Biochemist: The target is a DivIVA domain-containing protein from Actinomadura: MISQRLGPERVARLRAFESGSPPPFRIKMRGYDRLQVENYLRGIAELVGAENPVLEPAAFDIVIRGYDIKQVDAFLAPLRLPRN

The starting antibody Fv, numbered sequentially along each chain, is: VH: QVQLVESGGGVVRPGRSLRLSCAASGFLFSKYSMNWVRQAPGKGLEWVAYIKADGSKKYYRDSVKGRFTISRDDSKNTLYLQMNSLRTEDTAVYYCARAGLILGLGRIRDYSMDVWGLGTTVTVSS VL: DIVMTQSPLSLSVTPGEPASISCRSSQSLVDSDGYSELDWYLQKPGHSPQLLIYLASRRDSGVPDRFSGSGSGTEYTLKISRVEAEDVGVYYCMQALQFPYTFGQGTKLEIK

Structural biologist: Every structure and binding outcome here comes from computation rather than experiment.

Biochemist: What does heavy L105→I do in CDR-H3?

Structural biologist: It scores about level with the parent, our starting design, which stays. Leucine rests against target F60, whereas isoleucine finds no lasting contact, so that packing seems to contribute little.

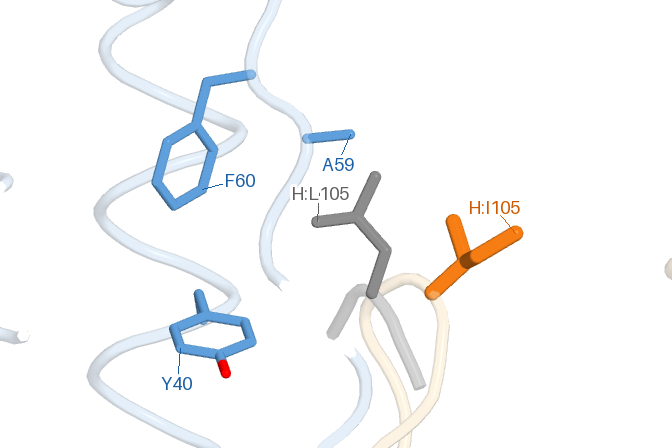
Heavy L105→I, with the old side chain in gray, the new one in orange, and target Y40, A59 and F60 in blue. In every panel, a dashed line is a polar contact in that particular model; a bond that most other predictions lack is treated as absent in the text.

Biochemist: And heavy G106→D, next door?

Structural biologist: Predicted affinity hardly moves, so glycine stays. It only grazes target N39 and Y40, and aspartate gains no steady partner for its charge on the target.

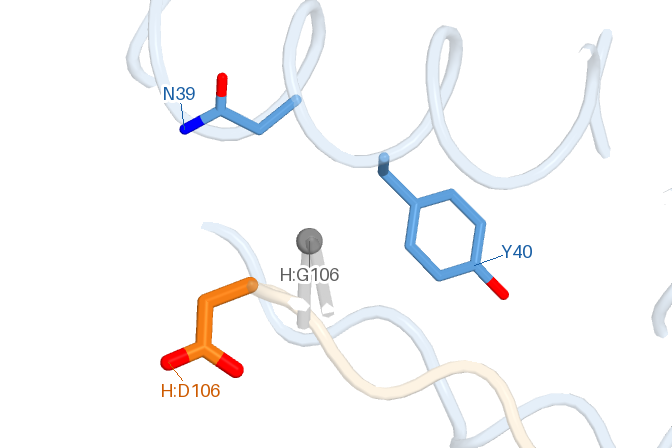
Heavy G106→D, with target N39 and Y40.

Biochemist: How does heavy I108→V fare in the same loop?

Structural biologist: This mutant scores above the parent and replaces it. Valine, one carbon smaller, still sits against G43, E46 and L47 on a target helix. Elsewhere, heavy L103 loses contact with target L47, and heavy L105 with target F60. The contacts alone don't explain the gain, though a compact hydrophobic side chain may fit the helix more comfortably.

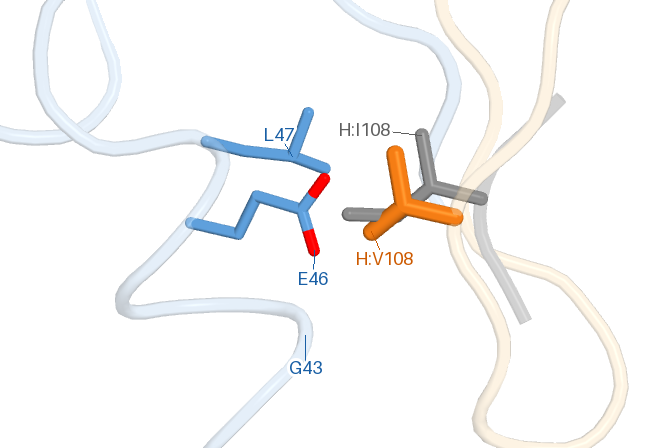
Heavy I108→V, with target G43, E46 and L47.

Biochemist: What about heavy S112→G?

Structural biologist: Predicted binding is essentially unchanged, and the parent keeps serine. Neither residue at this CDR-H3 position has a steady contact with the target. Light Y54, in the framework, stops packing against target V54 at no apparent cost.

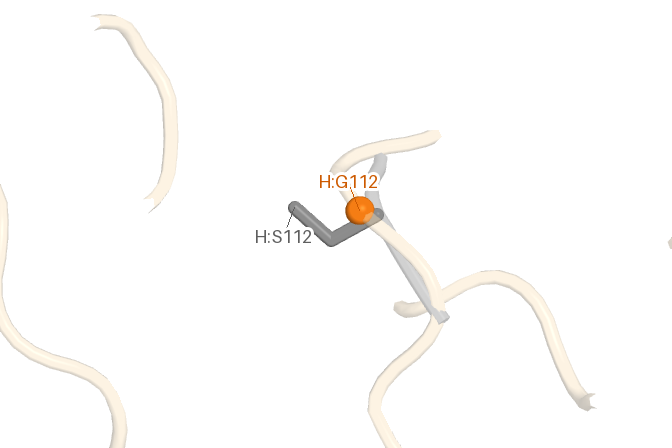
Heavy S112→G, with no target residue close enough to draw.

Biochemist: What happens with heavy Y111→W?

Structural biologist: Predicted affinity decreases sharply, so tyrosine stays. Its ring, in CDR-H3, lies against target V54, and tryptophan loses that contact without gaining another. The larger double ring probably cannot settle into the same space.

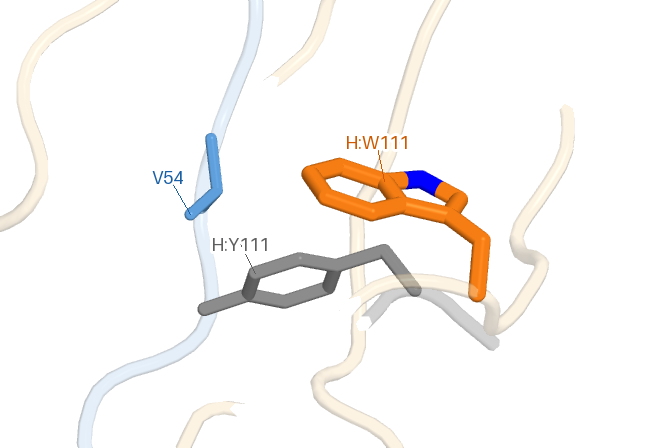
Heavy Y111→W, with target V54.

Biochemist: And heavy I102→Q, earlier in that loop?

Structural biologist: It scores far below the parent and is dropped. Isoleucine leans on V54 and E56 in a target loop. The mutant cannot be placed reliably on the target, so its contacts are unknown, but a polar amide is plausibly a poor partner for the valine.

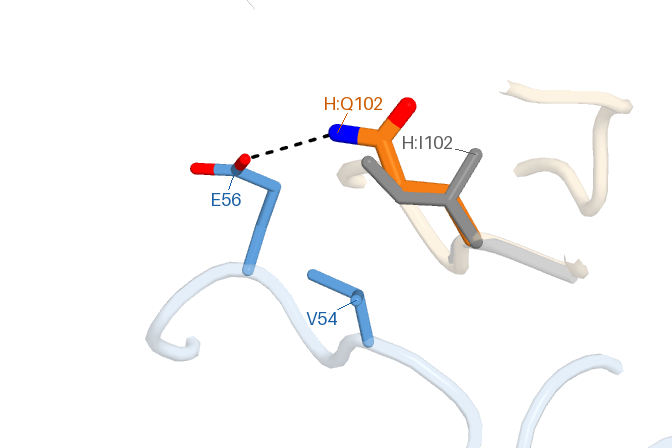
Heavy I102→Q, with target V54 and E56.

Biochemist: What does heavy V108→L give?

Structural biologist: This mutation is predicted to weaken binding greatly, and valine remains. Valine nestles against target G43, E46 and L47, while leucine yields no dependable bound structure. Isoleucine is the same size as leucine and does pack here, so shape may matter: leucine branches farther from the backbone and could crowd the helix.

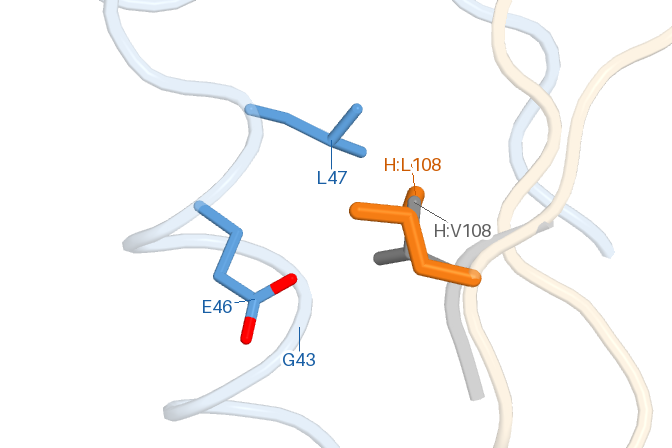
Heavy V108→L, with target G43, E46 and L47.

Biochemist: How about light R58→N, in CDR-L2?

Structural biologist: Predicted affinity decreases steeply, so arginine is kept. It forms a salt bridge with target E56, which short, neutral asparagine cannot reproduce. Losing that charge pair is the likely cause, although the mutant's placement is too uncertain to confirm it.

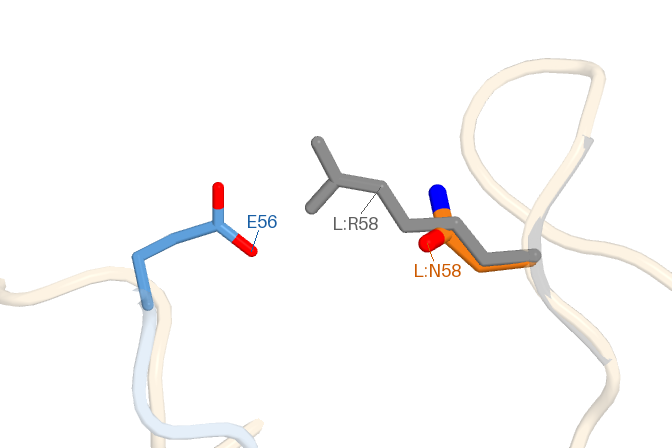
Light R58→N, with the mutant laid onto the parent's pose and target E56 shown.

Biochemist: What follows from heavy Y32→F, in CDR-H1?

Structural biologist: The mutant scores below the parent and is set aside. Tyrosine touches target A50 and hydrogen-bonds to the backbone of target E51. Phenylalanine, lacking the hydroxyl, only packs against E51, and the salt bridge from heavy R98 to that glutamate also disappears. The hydroxyl may hold this target loop in position for both interactions.

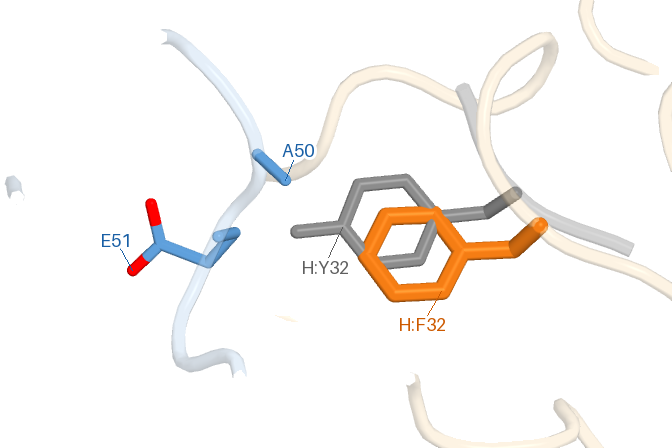
Heavy Y32→F, with target A50 and E51.

Biochemist: Back in CDR-H3, what does heavy L103→I do?

Structural biologist: It is predicted to weaken binding severely, so leucine stays. Leucine lodges among target Y40, G43, I44 and L55, while its backbone hydrogen-bonds to the backbones of target V54 and E56. Isoleucine gives no trustworthy model of the complex. Moving the branch next to the backbone may disturb both the packing and those bonds.

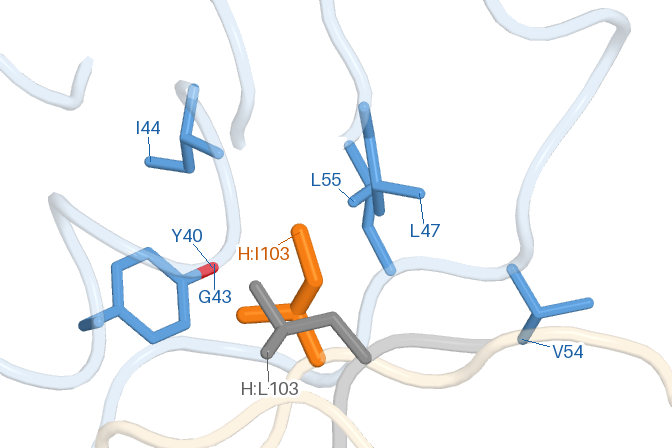
Heavy L103→I, with target Y40, G43, I44, L47, V54 and L55.

Biochemist: And its neighbor, heavy G104→R?

Structural biologist: Predicted affinity increases, making this mutant the new parent. Glycine only brushes target E56, whereas arginine packs against it. A salt bridge also appears between light D60 and target R83. The longer side chain probably adds useful contact surface, and its positive charge may suit the glutamate, although the two show no salt bridge.

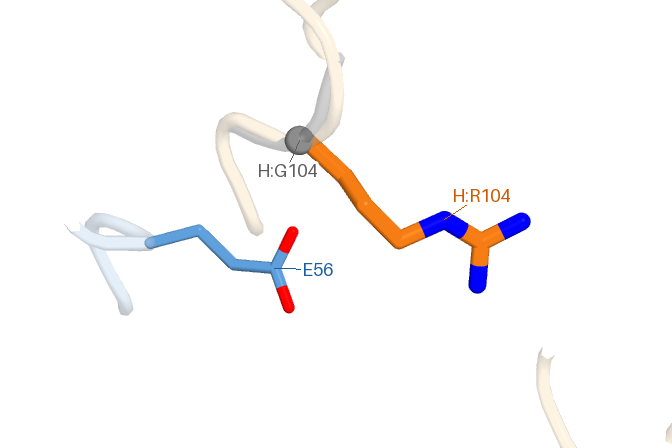
Heavy G104→R, with target E56.

Biochemist: What about heavy A53→N, in CDR-H2?

Structural biologist: It scores on a par with the parent and isn't carried forward. Neither alanine nor asparagine engages the target steadily, which fits the lack of effect.

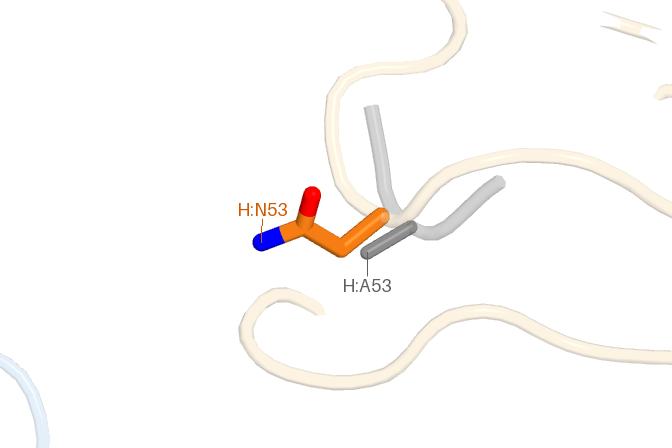
Heavy A53→N, with no target residue near enough to show.

Biochemist: How does heavy V108→T compare?

Structural biologist: It scores far below the parent, which retains valine. Threonine still touches target E46 and L47 and adds a hydrogen bond to E46, but loses contact with target G43. It has nearly valine's shape, so the likely problem is a hydroxyl where a methyl belongs: the new bond may not repay the cost of shedding water. Taken with isoleucine and leucine, this suggests the site prefers something both small and nonpolar.

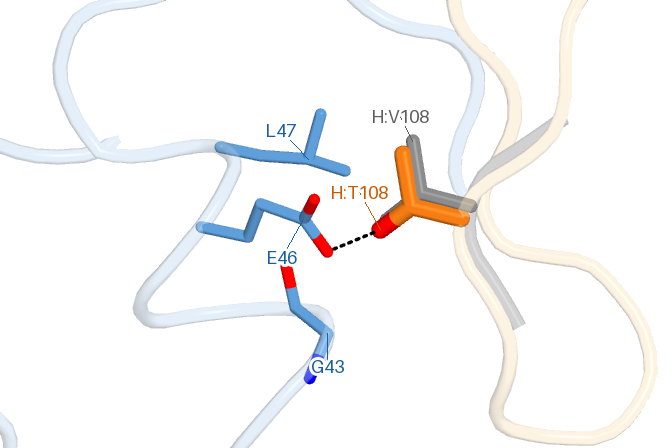
Heavy V108→T, with target G43, E46 and L47.

Biochemist: What does heavy S112→G do on the current parent?

Structural biologist: Here it is predicted to strengthen binding, and the mutant becomes the parent. Neither serine nor glycine holds a target contact, but light R58 now packs against target E56 as well as forming its salt bridge. The effect is presumably indirect, perhaps through loop flexibility. The same mutation is neutral without heavy R104, so its value appears to depend on that background.

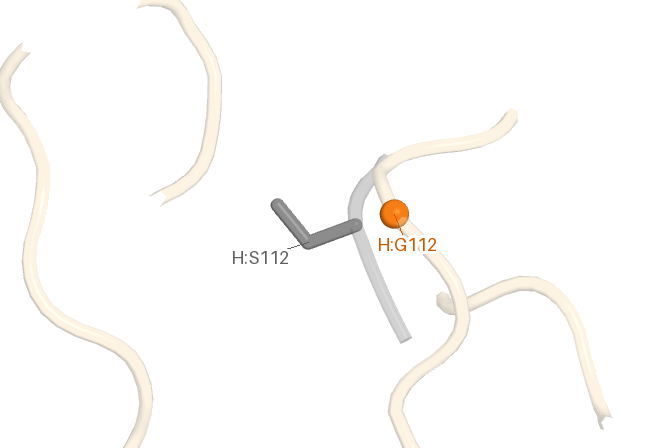
Heavy S112→G, with no target residue within drawing range.

Biochemist: And heavy L105→G?

Structural biologist: Predicted affinity holds about steady, and the parent is unchanged. Leucine and glycine both merely skim target E56, so removing the side chain seems to sacrifice little.

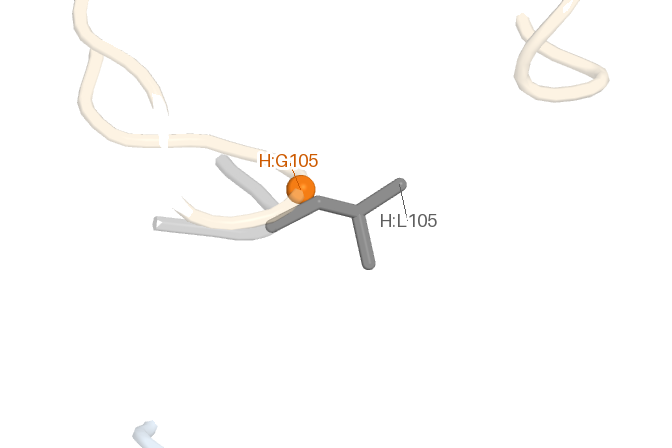
Heavy L105→G, with no target residue close enough to draw.

Biochemist: Which design comes out best overall?

Structural biologist: The one carrying heavy G104→R/I108→V/S112→G, which scores far above the start and has a confidently predicted interface: VH: QVQLVESGGGVVRPGRSLRLSCAASGFLFSKYSMNWVRQAPGKGLEWVAYIKADGSKKYYRDSVKGRFTISRDDSKNTLYLQMNSLRTEDTAVYYCARAGLILRLGRVRDYGMDVWGLGTTVTVSS VL: DIVMTQSPLSLSVTPGEPASISCRSSQSLVDSDGYSELDWYLQKPGHSPQLLIYLASRRDSGVPDRFSGSGSGTEYTLKISRVEAEDVGVYYCMQALQFPYTFGQGTKLEIK

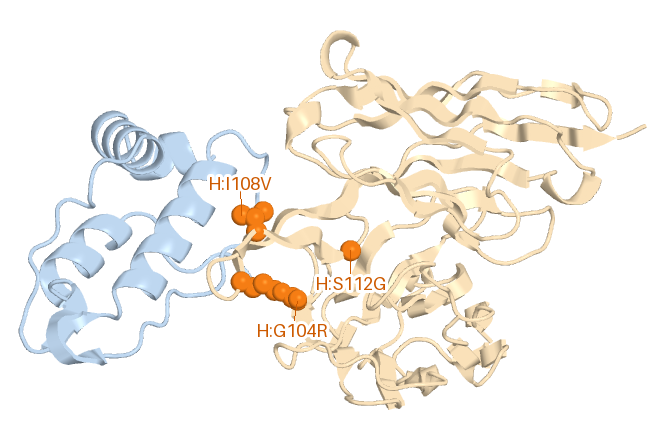
The whole final complex, with the target in pale blue, the binder in pale orange and heavy G104→R/I108→V/S112→G as orange spheres.

Biochemist: What does this target want from a binder?

Structural biologist: The predictions favor a closely fitted hydrophobic CDR-H3. Leucine at heavy 103 spans target Y40, G43, I44 and L55, and valine at heavy 108 suits the helix at target G43, E46 and L47. Heavy L101 also covers target L47, and the backbones of heavy L101 and L103 pair with the target loop at V54 and E56. Heavy I102, heavy Y111 and light Y54 surround target V54 with aliphatic and aromatic surface.

Two target glutamates call for polar partners. E51 takes a salt bridge from heavy R98 and a hydrogen bond to its backbone from heavy Y32. E56 takes a salt bridge from light R58, a hydrogen bond from light Y35 and packing from heavy R104. With that last arginine present, glycine is favored at heavy 112.

The predictions argue against glutamine at heavy 102, shifted branching at heavy 103, extra bulk or polarity at heavy 108 and a larger ring at heavy 111. They also disfavor removing the hydroxyl of heavy Y32 or the charge of light R58. Heavy 53, 105 and 106 tolerate the mutations tried, but at the closely packed positions even a conservative swap can greatly decrease predicted affinity.